Reading a nanobody interface against a DUF4251 protein

The starting design is a 126-residue nanobody, modelled with all three of its CDR loops against a DUF4251 domain-containing protein from Bacteroidota. The structures and outcomes described here all come from a structural model, so they are predictions that no experiment has checked.

Target sequence: MKKQTLFLLFLLLTMPGLLRAQSRMTFNNLPLTGTVEEMAGKLMAQGFTHLKTDKNMIYLKGRHLGRDCEVVLLATPLTQTIWKVHVALPKDLTWLSLKTNFSLLQKQLESQYGFAETYQTFQPPCSDGDGKELQALTGGKCTWMAVWKMAQGTLLMEIQARGLISLSYEDGANLTLKHEEEKLLLRNRP

Starting nanobody: QVQLQESGGGLVQAGGSLTLSCAVSGLTANNYVMGWFRQAPGKEREFVAAIRVVASLTYYTDSVKGRFTISRDNAKNTVFLQMNSLKPEDTAVYYCAAALYPPFGFYDKEDEYDYWGQGTQVTVSS

The two are predicted to dock like this:
């Protein structure tokens, strides 16, 4: 009896699928669960301020990873469930500053999430060091990305064409819910 | 300037396979999203699959997961949709589309795509 009870407890502790089946993406240590309005309330309790609400999106301003940012909370179309947080860091005037900040942020995120898959290329004849990197970026000829494909979802960091670093925190379970809700909306059309 | 051209459509028996191709020309960017959408007669156009080409991040509607595979050929700037275990419900005109910088809900909403092909018919007989 006592040995079988101890064995069953050990099996439960060594079956990570049961304990981790519902792993959730987090943003500022908050899981991407519940409604987008509930998530906005929790972030405002952390010092974020509301900017605007537009359909399935709530825009906030605050801090993330020690940096000022604007965020967009994205909701599923029927239940208004939070599935994604998009983070925009301030614009940067130079390519060197963008690269440096990207590298620092990547190291910080890698300490938390493990190594990213990294994509850092210019389309020829554009190249890093040619003095025209911002022009290449705005022309779609630069890719500067780090990607974490994880059990709970996908984290993407990239330098965007508009001259800023963005982060995308996507919850895998609620992405599935989003697709399911969009499919229901298509079915219910005459 | 930017042109997308689908090919590989046709008639196939249920359980069969087809490979659709989308040739991309005039798009000089390397970092874009390619999507496949389909429209059955009398229905709205719906999302099928997408790929963010640089990182090879792929997305599928639930009804095609495990049966369809989106991929790309870097050398020829071509995106493929391998369709296996086809069902009569897969009968539709299939469109490829491209988006340079989808802001938030990239890959599964047609209004986020900037460029569209003309479509290719896929017919799956029972």
């Amino acid at each position: 009896m006592k040995k079988q009870t101890l064995f069953l407890l050990f099996l439960l502790l060594t079956m990570p699928g049961l304990l981790r089946a519902q792993s959730r993406m987090t943003f500022n240590n908050l899981p991407l669960t519940g409604t987008v309005e509930e998530m906005a309330g929790k972030l405002m309790a952390q010092g974020f301020t509301h900017l605007k609400t537009d359909k399935n999106m709530i825009y906030l301003k605050g801090r993330h990873l020690g940096r000022d940012c604007e965020v967009v909370l994205l909701a599923t179309p029927l239940t208004q469930t939070i599935w994604k947080v998009h983070v925009a860091l301030p614009k940067d005037l130079t390519w060197l500053s963008l690269k440096t900040n990207f590298s620092l942020l990547q190291k910080q995120l890698e300490s938390q999430y493990g190594f990213a898959e990294t994509y850092q290329t210019f389309q020829p004849p554009c190249s890093d060091g040619d003095g025209k990197e911002l022009q290449a970026l705005t022309g779609g000829k630069c890719t500067w990305m780090a990607v974490w494909k994880m059990a709970q979802g996908t984290l993407l960091m990239e330098i965007q064409a508009r001259g800023l670093i963005s982060l995308s925190y996507e919850d895998g379970a609620n992405l599935t819910l989003k697709h399911e809700e969009e499919k229901l909306l298509l079915r219910n059309r005459p | 300037q930017v042109q997308l051209q689908e090919s590989g459509g046709g008639l196939v028996q249920a359980g069969g396979s087809l490979t659709l191709s989308c040739a991309v020309s005039g798009l000089t960017a390397n970092n874009y999203v390619m999507g496949w959408f389909r429209q059955a007669p009398g229905k709205e156009r719906e999302f099928v699959a997408a790929i963010r080409v640089v990182a090879s991040l792929t997305y599928y509607t639930d009804s095609v997961k495990g049966r369809f595979t989106i991929s790309r050929d870097n050398a020829k700037n071509t995106v493929f949709l391998q369709m296996n275990s086809l069902k009569p419900e897969d009968t539709a005109v299939y469109y490829c589309a491209a988006a340079l910088y989808p802001p938030f809900g990239f890959y599964d909403k047609e209004d986020e795509y900037d460029y569209w092909g003309q479509g290719t018919q896929v017919t799956v007989s029972s």

Residues are numbered straight along each chain, without an antibody numbering scheme. CDR1 sits by the target's Q123, G140 and T143. CDR2 lies across target strands, with V54 against Y119, T143 and M145, L57 against V147 and K149, and R52 in a salt bridge with E158. In CDR3, Y101 hydrogen-bonds to the backbone of target G140, F104 covers the target's M57, V72, L74 and H86, and D108 pairs with K178 on a target helix. From the framework, E44 reaches target R189.

The first trial looks at R52Q/L57F, both in CDR2, and the predicted call is reduced binding. The model no longer places the nanobody with confidence. Glutamine gives up the charge that paired R52 with target E158, while phenylalanine brings a rigid ring to the spot where leucine fitted against the target's V147 and K149. Either could be responsible, and the starting design stays.

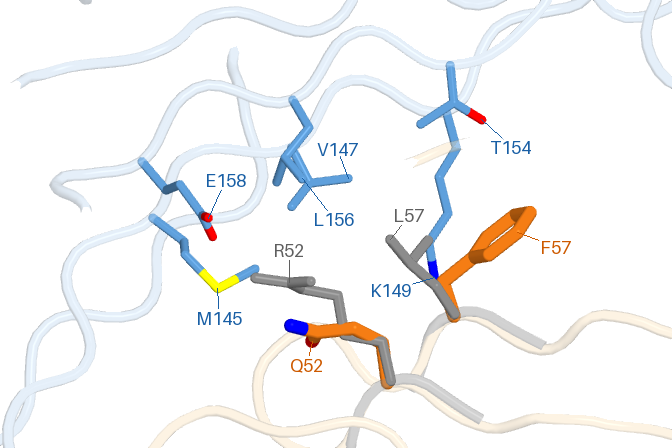
R52Q/L57F laid onto the earlier pose, with old side chains in gray, new ones in orange, and target residues including V147, K149 and E158 in blue. These views use one predicted model apiece and draw its polar contacts as dashes; a bond that most other predictions lack is treated as absent in the text.

F104L, in CDR3, is likely an improvement. Leucine keeps the contacts with target V72 and H86 and the backbone hydrogen bond to K84, though it lets go of M57 and L74. Nearby, the binder's P103 gains backbone hydrogen bonds to target H86 and Q160, and its Y107 gains a hydrogen bond to H179. A smaller hydrophobic side chain may let the whole loop settle more comfortably. This becomes the best design so far.

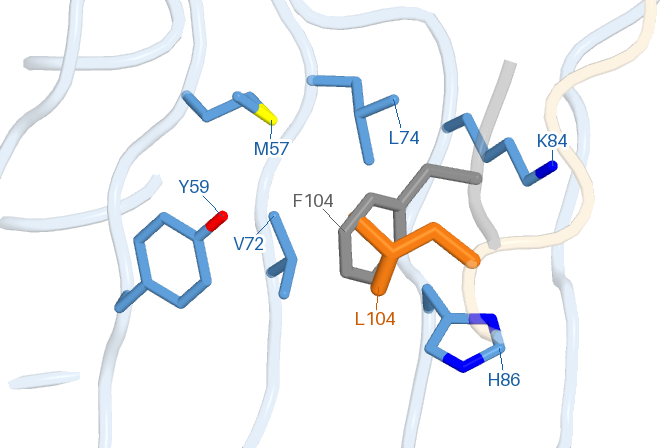
F104L beside the target's M57, V72, L74, K84 and H86.

With P103A applied, binding to the target is presumably reduced. The proline's backbone had hydrogen bonds to target H86, Q160 and R162, whereas alanine makes no lasting contact, and the bond from binder Y107 to H179 goes too. Alanine has the same backbone carbonyl to offer, so proline's contribution is probably to hold it in the right orientation. P103 stays.

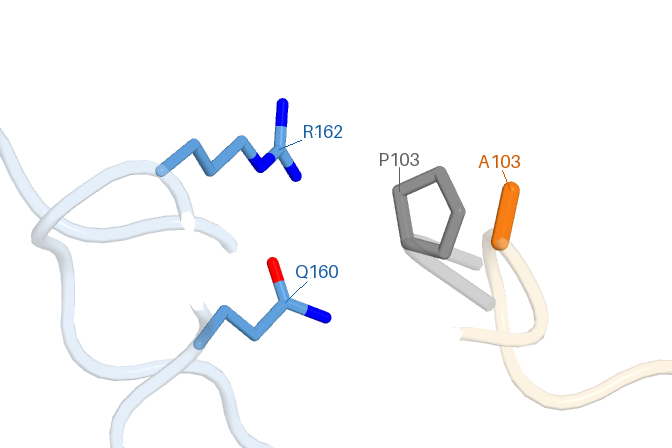
P103A with target residues Q160 and R162.

When you put D108Y into CDR3, predicted affinity for the target falls, and no reliable pose emerges. Aspartate formed a salt bridge with target K178 while sitting close to the like-charged E182. Tyrosine removes both the attraction and the repulsion, and its large ring may be hard to accommodate against this charged helix. It is not kept.

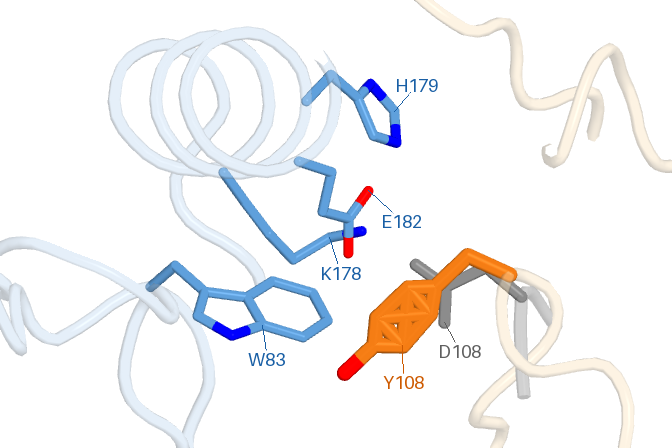
D108Y with the target's W83, K178, H179 and E182.

For Y101H, also in CDR3, the computed result is a loss in binding relative to the best design so far. Tyrosine rested against target G140 and A161 and hydrogen-bonded to the G140 backbone. Histidine only grazes those residues, presumably because it is too short to do the same job. A new contact between binder Y107 and target L175 does not make up for it, and tyrosine stays.

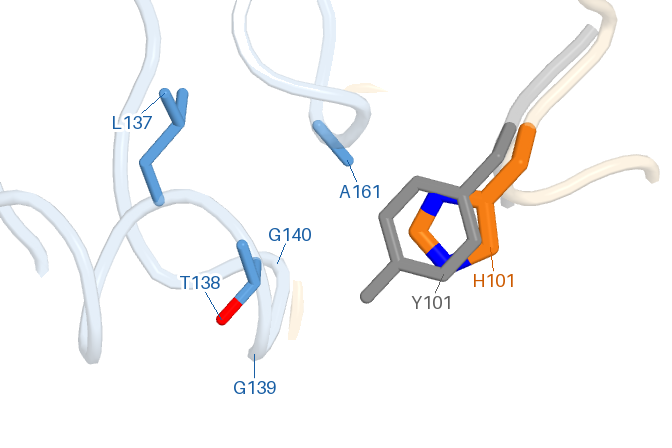
Y101H near target residues T138, G139, G140 and A161.

The model's output for G105T is impaired binding. This CDR3 glycine hardly met target K84, while threonine makes a backbone hydrogen bond to it and leans on L74. The binder's F106 also gains contacts with W83 and K178, and its N31 bonds to E158. But P103 loses its bonds to target H86 and Q160, and Y107 its bond to H179. Glycine may allow a loop shape that is worth more than the added contacts, and it is retained.

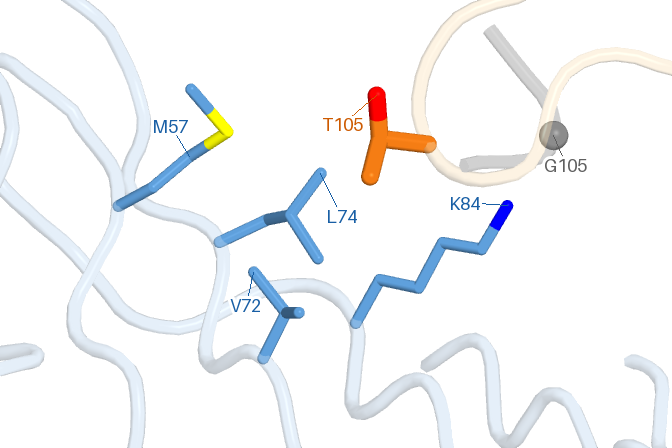
G105T with the old binder laid onto the new pose, beside the target's M57, V72, L74 and K84.

Next comes T28Q in CDR1, and the prediction is essentially no change in binding. The backbone hydrogen bond to target Q123 gives way to glancing contact with Q123 and K141. Meanwhile binder N30 gains a backbone bond to G140, and binder K109 approaches both the oppositely charged E182 and the like-charged K178. These shifts seem to cancel, and T28 stays.

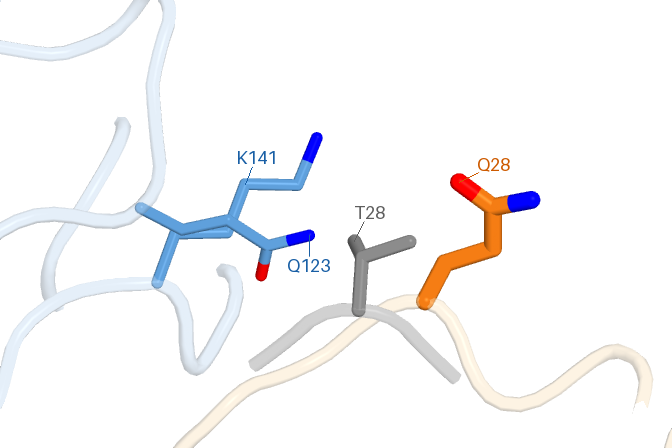
T28Q with target residues Q123 and K141.

L57D/Y107R is likely a major setback, leaving the model without a trustworthy pose. In CDR2, aspartate puts a negative charge where leucine lay against target V147 and the long side chain of K149. In CDR3, arginine replaces the tyrosine bonded to H179 and brings a positive charge toward the helix carrying K178. Both changes look costly, but their shares cannot be separated. Neither is kept.

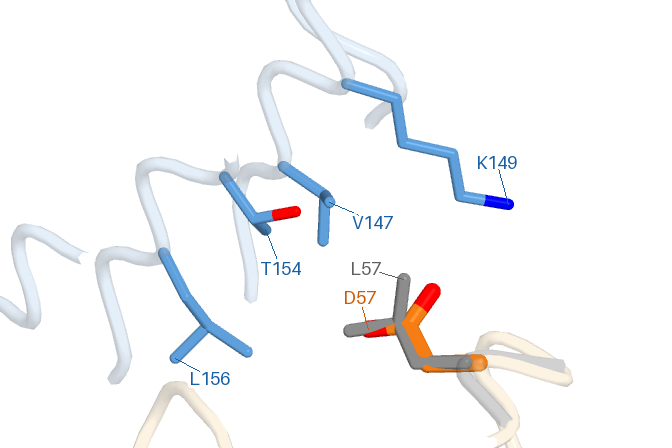
L57D laid onto the earlier pose, with the target's V147, K149, T154 and L156.

With N30S/D108S applied, binding is predicted to be enhanced. In CDR1, N30 had only brushed the target, and serine makes a backbone-to-backbone hydrogen bond with G140. In CDR3, S108 hydrogen-bonds to both K178 and E182, plausibly because a small neutral hydroxyl suits neighbors of either charge. Binder Y59 also gains contact with target L175, although the P103 bond to H86, the Y107 bond to H179 and the F106 contact with M57 lapse. The credit belongs to the pair, and both serines join the best design so far.

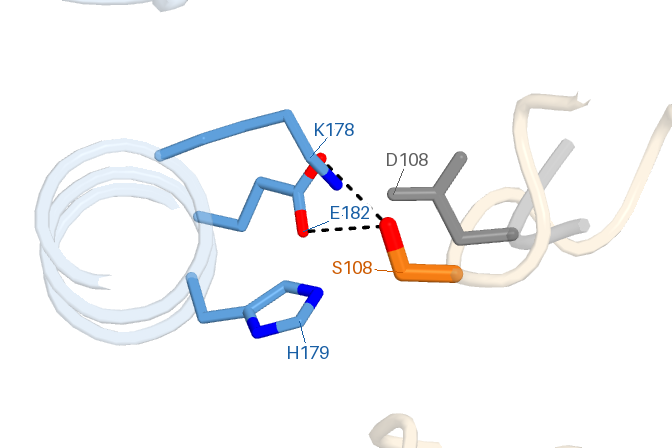
D108S with target residues K178, H179 and E182.

Put A29V/L57I into the binder and expected affinity holds about level. In CDR1, valine makes firmer contact with target G140 than alanine did. In CDR2, isoleucine keeps V147 but trades K149 and T154 for L156. The binder's S56 gains a backbone bond to K149 and its Y59 meets E170, while Y101 loses A161. With no clear net gain, the pair is left behind.

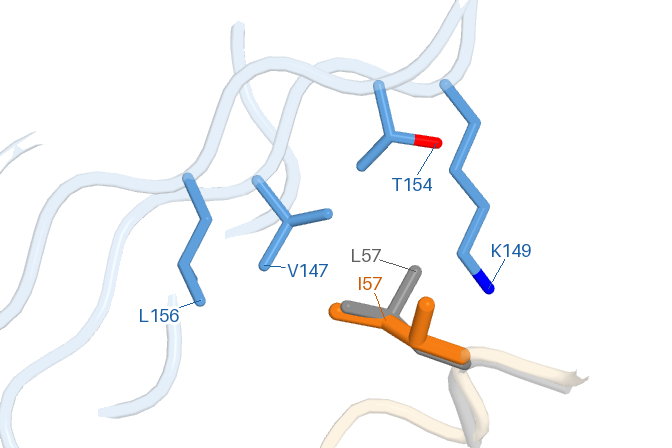
L57I with the target's V147, K149, T154 and L156.

Examined alone, A29V gives a large predicted loss in binding. Alanine lightly touched target Q123 and G140, and this time valine finds no stable contact. Binder S30 loses its backbone bond to G140, although N31 picks up a bond there and F106 regains target M57. A shift in CDR1 may be involved, but the contacts do not explain why the same valine was tolerated alongside L57I. Alanine stays.

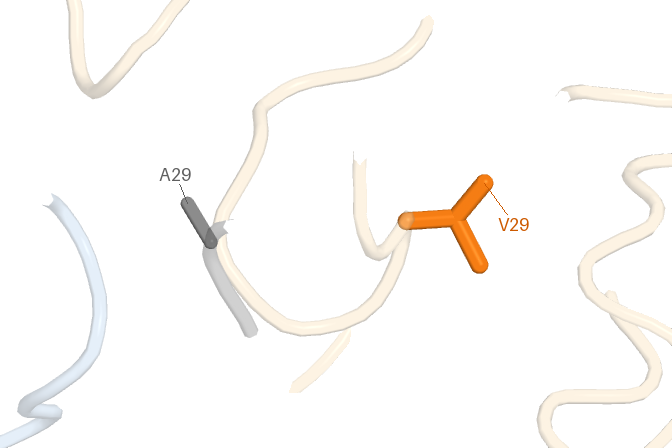
A29V with the old binder laid onto the new pose, and no target residue close enough to draw.

For F106L in CDR3, the model returns improved binding. Leucine rests against target L74 and W83 just as phenylalanine did, and the differences appear in its neighbors. P103 recovers its backbone bond to target H86, and Y107 both hydrogen-bonds to H179 and lies against it. As at position 104, trimming an aromatic ring to leucine seems to let the loop seat better. F106L is carried forward.

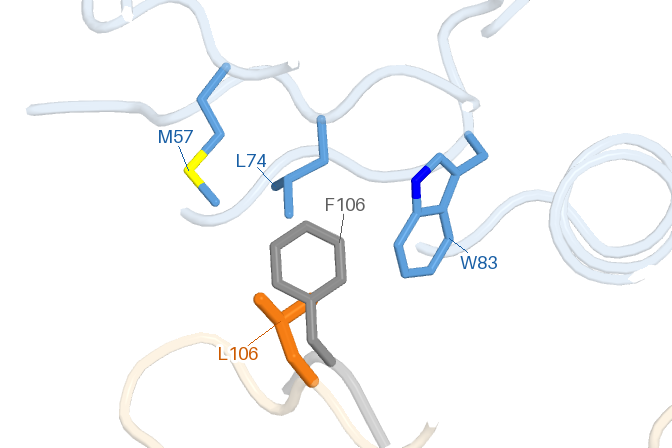
F106L with the target's M57, L74 and W83.

The next trial looks at V33I in CDR1, and the predicted call is enhanced binding. Neither valine nor isoleucine makes sustained contact with the target. The one new interaction is a hydrogen bond from binder S30 to target T143. The extra methyl group might adjust how CDR1 sits on the nanobody, though the contacts cannot establish that. This is now the best design so far.

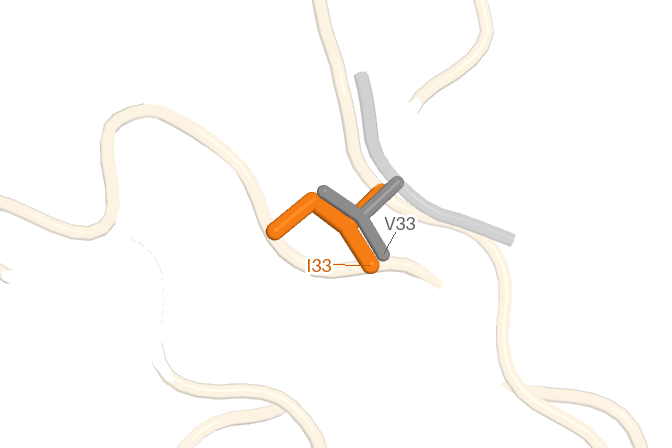
V33I, with no target residue close enough to draw.

Y101L/L106I, both in CDR3, is likely a setback. Y101 had hydrogen bonds to the backbone of target G139 and G140 and lay against G140 and A161, whereas leucine has no hydroxyl and only skims E158. Isoleucine at 106 keeps target L74 but loses W83. The first loss echoes Y101H, but either substitution could contribute, and neither is kept.

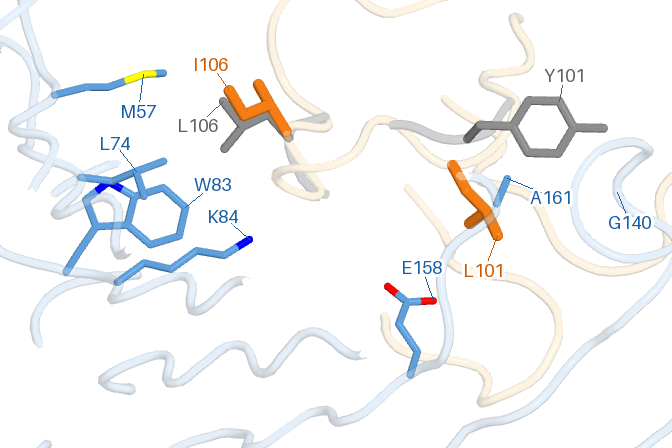
Y101L/L106I with target residues including L74, W83, G140, E158 and A161.

With V54W/S108L applied, binding is presumably much reduced, and the model cannot settle on a pose. Tryptophan in CDR2 may be too large for the space valine filled among target Y119, T143 and M145. Leucine in CDR3 cannot make serine's side-chain hydrogen bonds to K178 and E182. The pair is dropped without showing which matters more.

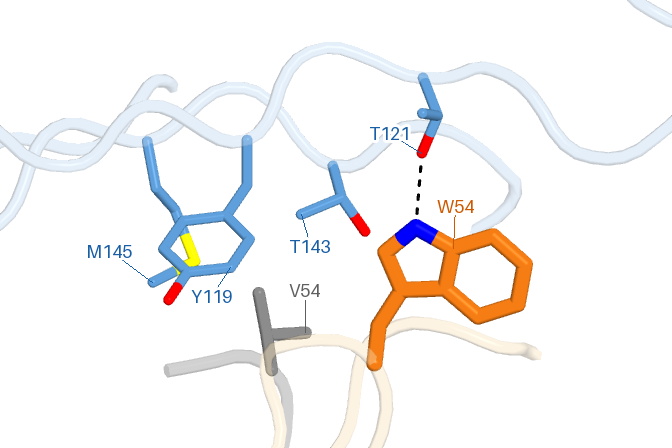
V54W with the target's Y119, T121, T143 and M145.

When you put L106P into the binder, predicted affinity falls sharply, again with no dependable pose. Leucine reached target L74 and W83. Proline is shorter, removes a backbone NH and restricts the backbone, so it probably disturbs CDR3 as well as leaving that hydrophobic patch uncovered. Leucine stays.

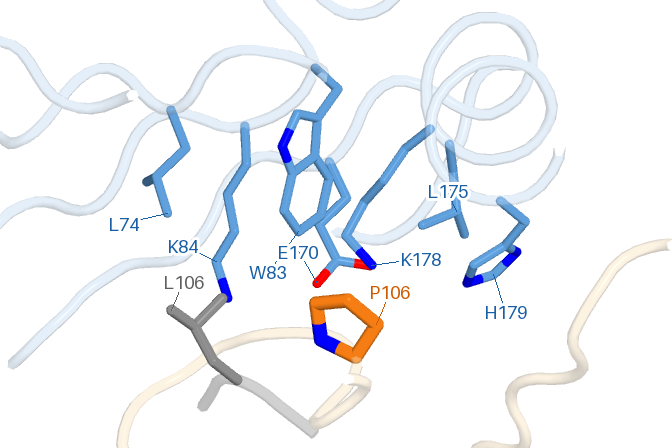
L106P laid onto the earlier pose, with target residues including L74, W83 and K84.

The best design overall carries N30S/V33I/F104L/F106L/D108S. It is predicted to bind far better than the starting nanobody, and its modelled interface is a confident one.

Final sequence: QVQLQESGGGLVQAGGSLTLSCAVSGLTASNYIMGWFRQAPGKEREFVAAIRVVASLTYYTDSVKGRFTISRDNAKNTVFLQMNSLKPEDTAVYYCAAALYPPLGLYSKEDEYDYWGQGTQVTVSS

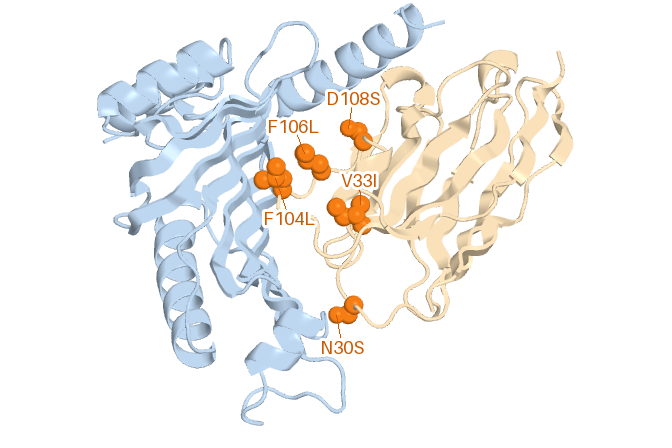
The final complex, with the target in pale blue, the binder in pale orange and the side chains that differ from the start as orange spheres.

For this target, the predictions favor a well-seated CDR3 with moderately sized hydrophobic side chains. Leucine at binder position 104 covers the target's M57, V72 and H86, and leucine at 106 covers L74 and W83, each doing better than phenylalanine. Around them, the model prefers proline at 103, bonded through its backbone to target H86 and Q160, and glycine at 105. Tyrosines at 101 and 107 supply hydrogen bonds to the target's G139 and G140 backbone and to H179. A small polar residue at 108 appears to suit the opposite charges of K178 and E182.

In CDR2, the predictions support keeping R52 opposite target E158, a compact valine at 54 and an aliphatic residue at 57, although these positions were only changed in pairs. In CDR1, they favor alanine at 29, isoleucine at 33, and serine at 30 bonded to target G140 and T143. The choices they discourage are a shorter side chain at 101, proline at 106 and a bulky residue at 108, and, less certainly, a ring at 54 or 57 or a new charge at 57 or 107.